# Binder design against methylated-DNA--protein-cysteine methyltransferase

Target, a bacterial methylated-DNA--protein-cysteine methyltransferase: MTRGHFYTVFRTAAGWMGLLGSGAGLRRVVLPQGSESEVRRALGDDAIFSPDFFTDIVARLTAYFEGERVDFRDKLDFSPATGFQRAVWRAARRIPYGETRSYGWLAGQIGRPGAARAVGQALGRNPLPVIVPCHRVLGGGGGLGGYRGGLEVKRFLLRLEAGNDPA

Starting minibinder: MTLEELLDLIEELKPTPRTRRWLRRVREERRRSGGGRLSPETRESIARVFRRTVARAYLAAMARNPEFRAEAEAKLDEHDRLMDEALRR

Here is the predicted structure of the unmutated complex.
Amino acid sequence: MTRGHFYTVFRTAAGWMGLLGSGAGLRRVVLPQGSESEVRRALGDDAIFSPDFFTDIVARLTAYFEGERVDFRDKLDFSPATGFQRAVWRAARRIPYGETRSYGWLAGQIGRPGAARAVGQALGRNPLPVIVPCHRVLGGGGGLGGYRGGLEVKRFLLRLEAGNDPA
Amino acid sequence: MTLEELLDLIEELKPTPRTRRWLRRVREERRRSGGGRLSPETRESIARVFRRTVARAYLAAMARNPEFRAEAEAKLDEHDRLMDEALRR
Repeated sequence: MTRGHFYTVFRTAAGWMGLLGSGAGLRRVVLPQGSESEVRRALGDDAIFSPDFFTDIVARLTAYFEGERVDFRDKLDFSPATGFQRAVWRAARRIPYGETRSYGWLAGQIGRPGAARAVGQALGRNPLPVIVPCHRVLGGGGGLGGYRGGLEVKRFLLRLEAGNDPA
Repeated sequence: MTLEELLDLIEELKPTPRTRRWLRRVREERRRSGGGRLSPETRESIARVFRRTVARAYLAAMARNPEFRAEAEAKLDEHDRLMDEALRR
């Protein structure tokens, strides 16, 4: 039983999304789905529906999928992540909107040069896609590498950010 | 593809209200010029809006069609394999 967990489900231009949080911060993002019920199933049965806790982040995610430049500086709850996973995810958060970095660069940022493969594995386990911008990390030679939620999603998130213009 | 066809495609892809307002301004500018040349800045903006609109539409379509997500996830495994090969060298 995940007592003290809260959730919301909301619609964006890219589909239905969900958020799970705790008193310590955001815990999980459900990437766009075709229906509200799919999102609810992905969030599980133990959290309390509490949209008021998420009003600001919902507005910012909605704006993000409308093509607006948005920074996500929200408080995150990474338990039970390893120290290595936390280091990787925190470093990824420093990559600016519309920019990309290599796995090797990220490994260097956390003091583990040569750990690019392990960095990729940690990014693949990212519970908070978009907010922790793992889609902004590319493989050597400019390849996309992997992405939680699928390579197609990563490709299109990158295109969304690259095409941003305040119109 | 012509400029008119590009603008028509943007509209067909269900743009956001902001993009729709921008599109109206672009079409008005074009009408006032008699279908003439738009500024380089406006043309660059059209390219950005097109790429953004396509990306949003594809994300929504993938959300509605789980079959595409399964195929995309298999491609993720292939990309991980290619990355692994590159790192071994």

All structures and binding effects described here are computed rather than measured.

## Design 1

How does T16F/R32A/A55G affect complex formation with the target?

Prediction: Complex formation is disfavored, so the starting design remains the running best. Binder Thr16 originally rests against target Glu66, and Ala55 against target Phe156 and Arg159, while binder Arg32 has no lasting contact. The variant cannot be placed reliably. Glycine removes a contacting methyl group and may weaken helix 3, but any of the changes could be responsible.

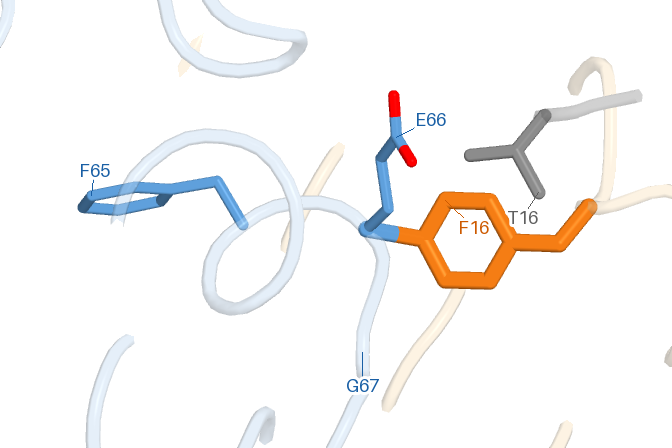
T16F beside target Phe65, Glu66 and Gly67, with the old side chain gray, the new one orange and target residues blue. The close-ups each come from a single predicted structure, whose polar contacts are dashed; the description keeps to bonds found in a majority of the models.

## Design 2

Can I order R18H/Y58R/L87W without worrying about losing binding?

Prediction: No, binding likely drops, and the changes are discarded. Binder Arg18 forms a salt bridge with target Glu68, Tyr58 lies against target Phe156, and binder Leu87 makes no regular contact. No dependable bound structure emerges for the variant. Plausibly, the shorter, mostly neutral histidine cannot replace the bridge, or arginine suits Phe156 less well than an aromatic ring does.

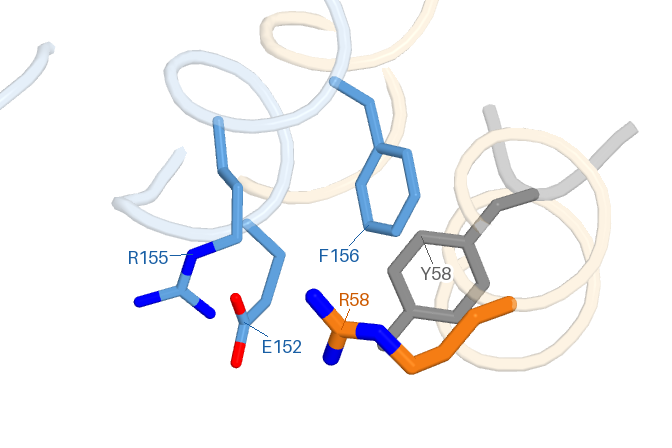
Y58R, overlaid on the earlier design's pose, near target Glu152, Arg155 and Phe156.

## Design 3

Could A72Y/L76V give the binder a tighter hold on the target?

Prediction: No, a looser hold is expected, and the running best stands. In binder helix 4, Ala72 touches target Glu152, while Leu76 has no consistent partner. The variant's placement is uncertain, so contacts cannot explain the loss. Valine favors helices less than leucine does, which may contribute.

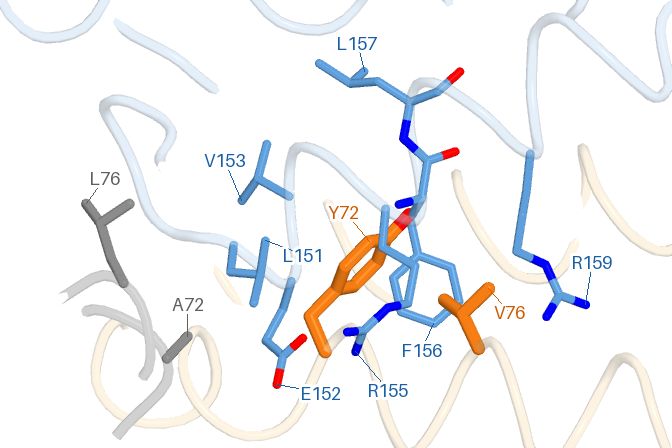
A72Y/L76V, overlaid on the earlier design's pose, near target Glu152, Arg155, Phe156 and Arg159.

## Design 4

What does A63N/K75T/D84S do to complex formation?

Prediction: Complex formation is less favorable, and nothing is kept. Of these binder residues, only Ala63 consistently meets the target, nestling against Pro32 and Gln33 with a backbone hydrogen bond to Gly34. The variant has no trustworthy binding arrangement. Asparagine may fit poorly so close to that loop, though all three replacements also favor helices less.

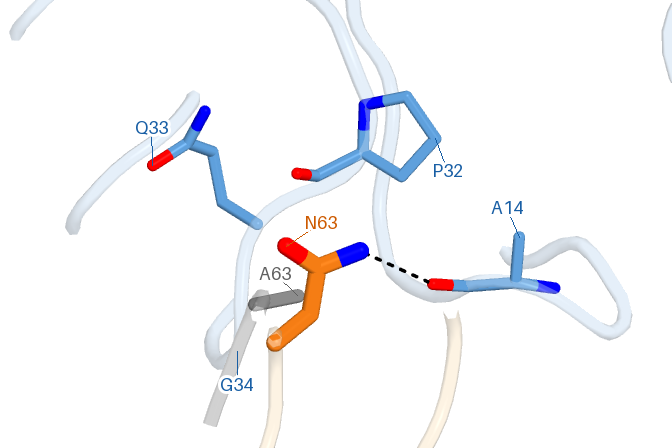
A63N beside target Ala14, Pro32, Gln33 and Gly34.

## Design 5

Can I order L59H/A60V and expect to keep binding?

Prediction: No, binding probably weakens, so the starting design stays. Binder Leu59 occupies a hydrophobic patch formed by target Ala14, Phe65, Val153 and Phe156, and binder Ala60 also touches Ala14. The modelled variant finds no convincing position. Burying a polar histidine is a likely cost, although the bulkier Val60 could also interfere.

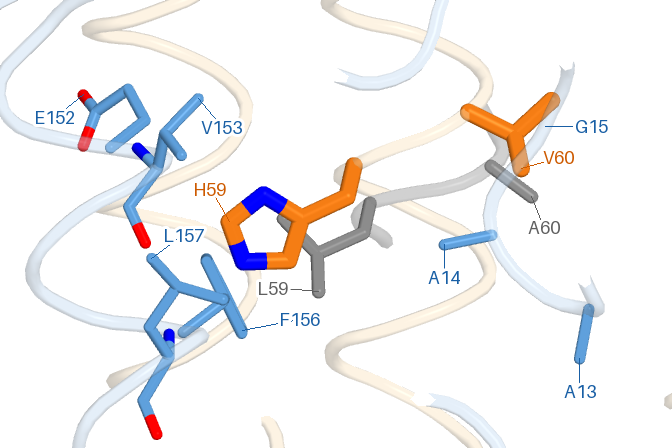
L59H/A60V, overlaid on the earlier design's pose, near target Ala14, Val153 and Phe156.

## Design 6

Could R56I tighten the binder's hold?

Prediction: Yes, a much tighter hold is expected, and this becomes the running best. Binder Arg56 touches target Ala13 and hydrogen-bonds to the backbone of Phe65. Isoleucine gives up that bond but fits against target Ala13, Phe65, Glu66 and Leu160, while binder Arg52 loses touch with Leu160. This single change suggests that a compact hydrophobic group suits this largely nonpolar site better than a long, charged one.

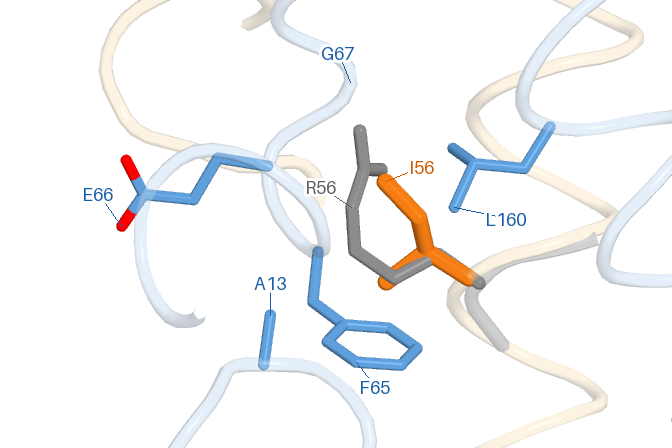
R56I among target Ala13, Phe65, Glu66 and Leu160.

## Design 7

What effect does M62L have on complex formation?

Prediction: Complex formation is essentially unaffected, and the running best keeps methionine. Binder Met62 lies against target Glu152, Val153 and Phe156, which the shorter leucine only grazes. Close packing at this position therefore seems dispensable.

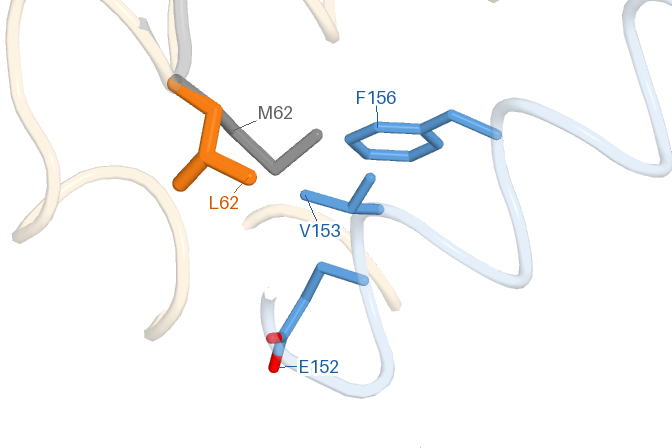
M62L beside target Glu152, Val153 and Phe156.

## Design 8

Can I order M62L/E73S/H79L without risking binding?

Prediction: Yes, binding should improve, and all three changes enter the running best. Binder Leu62 again only brushes the target, and position 79 has no lasting contact before or after. Ser73 hydrogen-bonds to target Arg155 in place of Glu73's salt bridge, and binder Arg52 regains target Leu160.

Since M62L alone is predicted to be neutral, the gain probably involves E73S, H79L or the combination. Serine may help by engaging Arg155 without bringing negative charge near target Glu152.

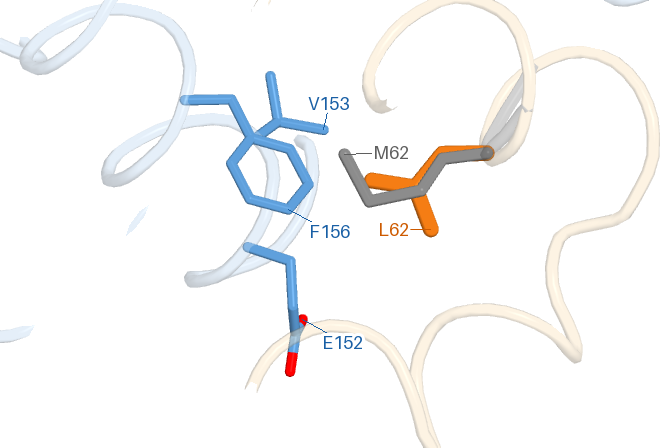
M62L near target Glu152, Val153 and Phe156.

## Design 9

Could A63G/A72V/D77Q strengthen the binder's grip?

Prediction: No, the expected grip is far looser, and the changes are dropped. Binder Gly63 keeps the backbone hydrogen bond to target Gly34 but loses alanine's contacts with Pro32 and Gln33. Gln77 loses Asp77's salt bridge to target Arg155, while Val72 touches target Phe156 as Ala72 does in the running best. The missing methyl group and the missing charge are both plausible causes.

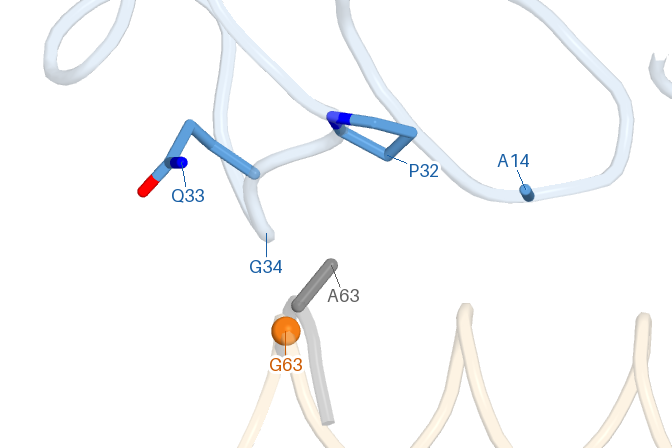
A63G beside target Pro32, Gln33 and Gly34.

## Design 10

How does complex formation respond to A72F/L76F?

Prediction: It stays about the same, so the running best is unchanged. Binder Phe72 loses alanine's contact with target Phe156, while Phe76 covers target Arg155, Phe156 and Arg159 just as leucine does. Binder Leu59 additionally reaches target Leu157. The larger rings appear tolerated together, with no net benefit.

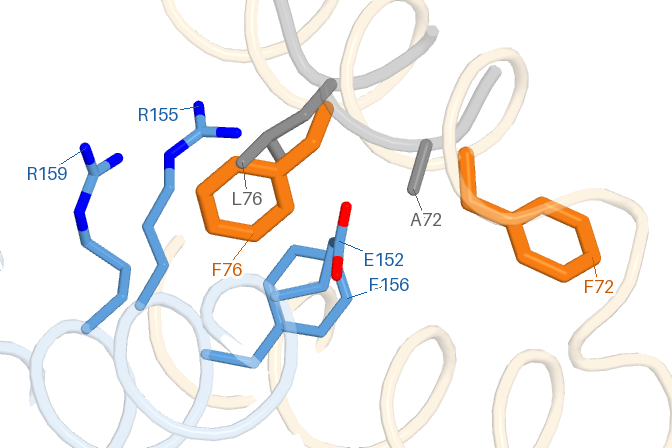
A72F/L76F near target Glu152, Arg155, Phe156 and Arg159.

## Design 11

Can I order L59F with no fear of weaker binding?

Prediction: No, binding likely falls, and leucine stays. Binder Phe59 retains leucine's partners and adds target Pro32 and Leu157. However, binder Ala55 loses target Leu160, Ile56 loses target Phe65, and Ala63 loses target Pro32. The ring may be too large, gaining contacts of its own while displacing its neighbors.

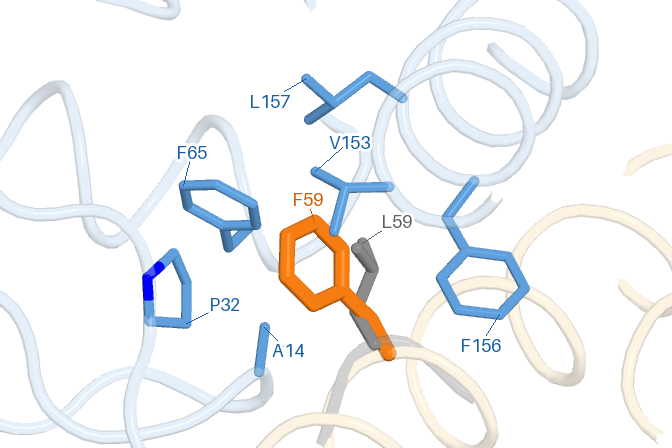
L59F among target Ala14, Pro32, Phe65, Val153, Phe156 and Leu157.

## Design 12

Could R51G/A55F/R69E make the binder hold on more tightly?

Prediction: No, a much weaker hold is expected, and none is adopted. Binder Arg51 meets target Arg159 through packing and a backbone hydrogen bond, Ala55 tucks against target Arg159 and Leu160, and Arg69 lies against target Glu152. The variant cannot be positioned with confidence. Glycine could loosen the helix, phenylalanine could crowd alanine's niche, and glutamate could repel Glu152.

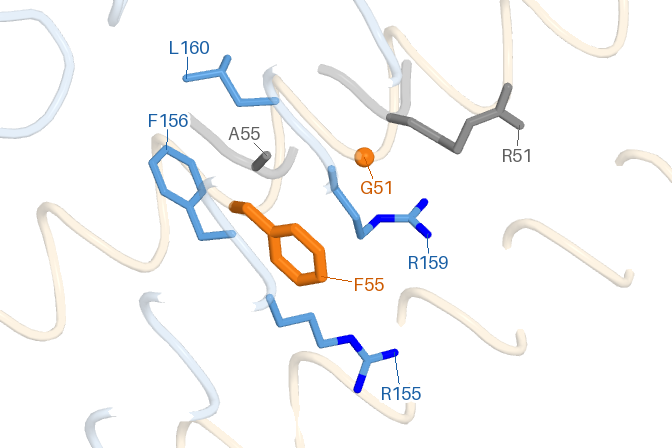
R51G/A55F near target Phe156, Arg159 and Leu160.

## Design 13

What happens to complex formation with R52I/I56A/D77K?

Prediction: It is strongly disfavored, and the running best stands. Binder Arg52 touches target Gly67, Leu160 and Gly163, Ile56 fills its hydrophobic site, and Asp77 pairs with target Arg155. No reliable complex is obtained for the variant. Alanine probably underfills the Ile56 site and lysine may repel Arg155, but the effects cannot be separated.

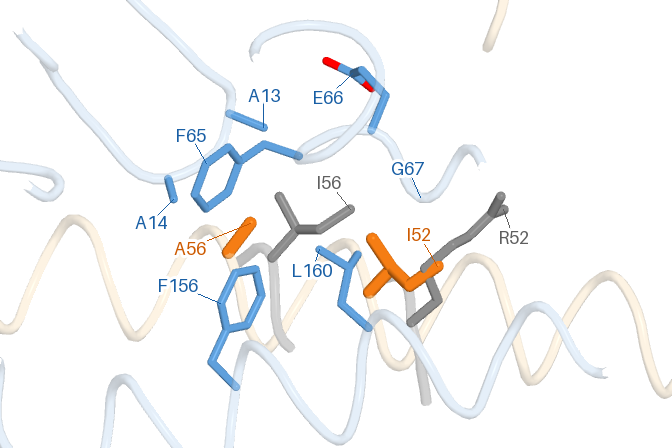
R52I/I56A near target Ala13, Phe65, Gly67 and Leu160.

## Design 14

Can I order S45K/D80N and count on binding holding up?

Prediction: No, binding probably declines, so neither change is kept. Binder position 45 has no regular target contact as serine or lysine. Binder Asp80 forms a salt bridge with target Arg159, which neutral asparagine only skims. Losing this charge pair is the likelier explanation.

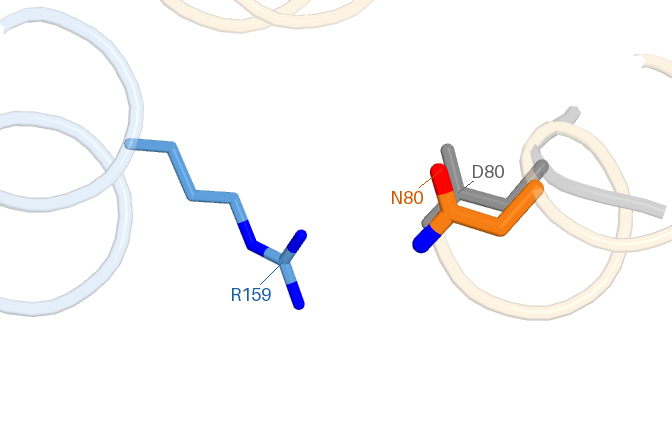
D80N beside target Arg159.

## Design 15

Could L6V/S73E secure a firmer hold on the target?

Prediction: No, the modelled hold is far looser, and both changes are rejected. Binder Ser73 hydrogen-bonds to target Arg155, but the restored glutamate settles against the like-charged target Glu152 instead of recovering its earlier salt bridge. Binder Arg51 also loses its packing against target Arg159. Repulsion is a reasonable explanation, although L6V, with no lasting target contact, could disturb the binder's fold.

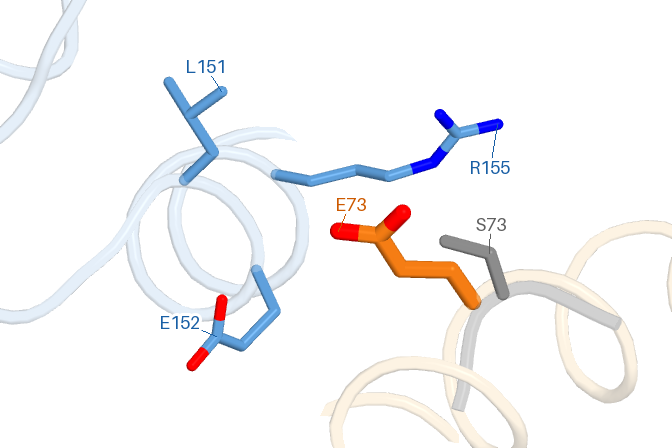
S73E near target Glu152 and Arg155.

## Design 16

How does T16S/A61M/A86I influence complex formation?

Prediction: Complex formation is disfavored, and the running best remains. Lacking threonine's methyl group, binder Ser16 makes only glancing contact with target Glu66. Binder positions 61 and 86 have no consistent partners either way. At target Arg155, binder Ser73 gains a backbone hydrogen bond while Leu76 loses contact. These small shifts do not clearly explain the decline.

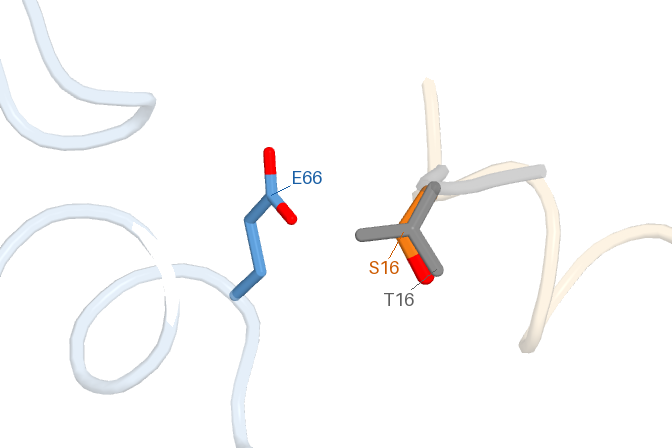
T16S beside target Glu66.

## Design 17

Can I order R48T/I56M/L76E without sacrificing binding?

Prediction: No, binding likely drops sharply, and the changes are set aside. Binder Thr48 touches target Gly163 as arginine does. Met56 keeps target Ala13 and Phe65 but trades Glu66 and Leu160 for Ala14 and Phe156. Binder Glu76 forms salt bridges with target Arg155 and Arg159 but loses leucine's contact with Phe156.

Binder Arg51 and Ala55 also lose their packing against target Arg159 and Leu160, respectively. The new charge pairs apparently cannot make up for the disrupted nonpolar fit.

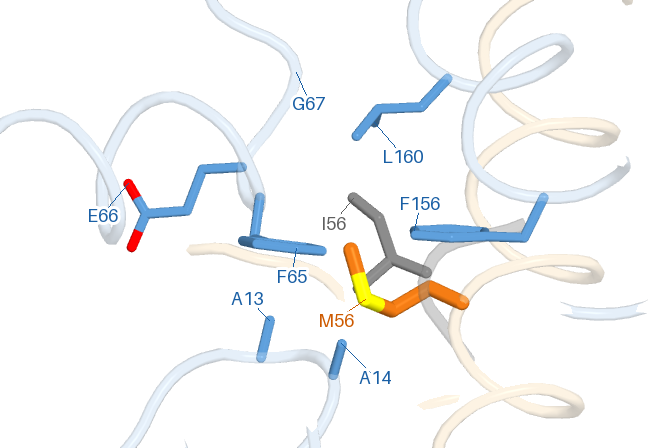
I56M among target Ala13, Ala14, Phe65, Phe156 and Leu160.

## Design 18

Could V54T/Y58F give the binder a tighter hold?

Prediction: Yes, a tighter hold is expected, and both changes join the running best. Binder Val54 has no lasting contact, whereas the similarly sized threonine adds a hydroxyl group and hydrogen-bonds to target Arg159. Binder Phe58 preserves tyrosine's contact with target Phe156, and Leu76 loses touch with target Arg155. The new hydrogen bond may explain the gain, but neither change is tested alone.

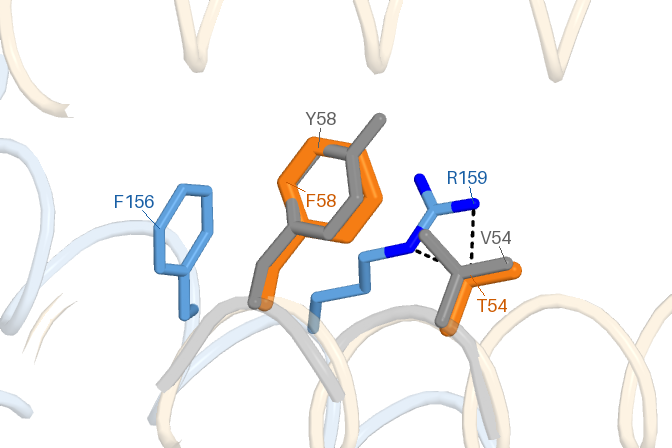
V54T/Y58F beside target Phe156 and Arg159.

## The best design and what the target wants

Design 18 is the best overall, carrying V54T/R56I/Y58F/M62L/E73S/H79L. It has a confidently modelled interface and is predicted to bind far better than the starting design.

Final sequence: MTLEELLDLIEELKPTPRTRRWLRRVREERRRSGGGRLSPETRESIARVFRRTTAIAFLAALARNPEFRAEASAKLDELDRLMDEALRR

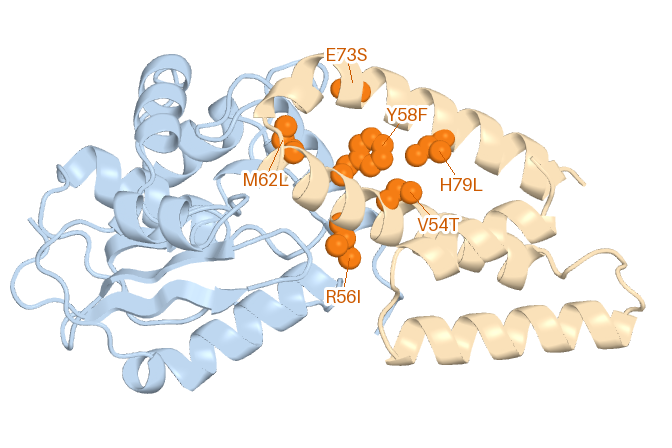
The final complex, with the target pale blue, the binder pale orange and side chains that differ from the start as orange spheres.

The predictions favor a closely fitted hydrophobic center on binder helix 3. Ile56, which has the clearest individual support, and Leu59 together cover target Ala13, Ala14, Phe65, Val153, Phe156 and Leu160. Small alanines at binder positions 55, 60 and 63 appear to allow close approach, while an aromatic ring at 58 and a sizeable hydrophobic group at 76 suit target Phe156.

Around this center, the favored designs match the target's charged residues. Binder Thr54 and Asp80 engage target Arg159, and neutral Ser73 engages target Arg155. Binder Arg18 and Arg48 pair with target Glu68 and Asp165, respectively. Asp77 is worth retaining, though its bridge to Arg155 is not evident in the final model.

The predictions argue against arginine at binder position 56 and phenylalanine at 59. With less certainty, because the changes come in groups, they also discourage replacing the alanines at 55 and 63, putting polar groups at 59 or 76, neutralizing Asp80, and placing negative charge near target Glu152. Extra contacts or salt bridges do not appear to pay when they come at the expense of the central fit.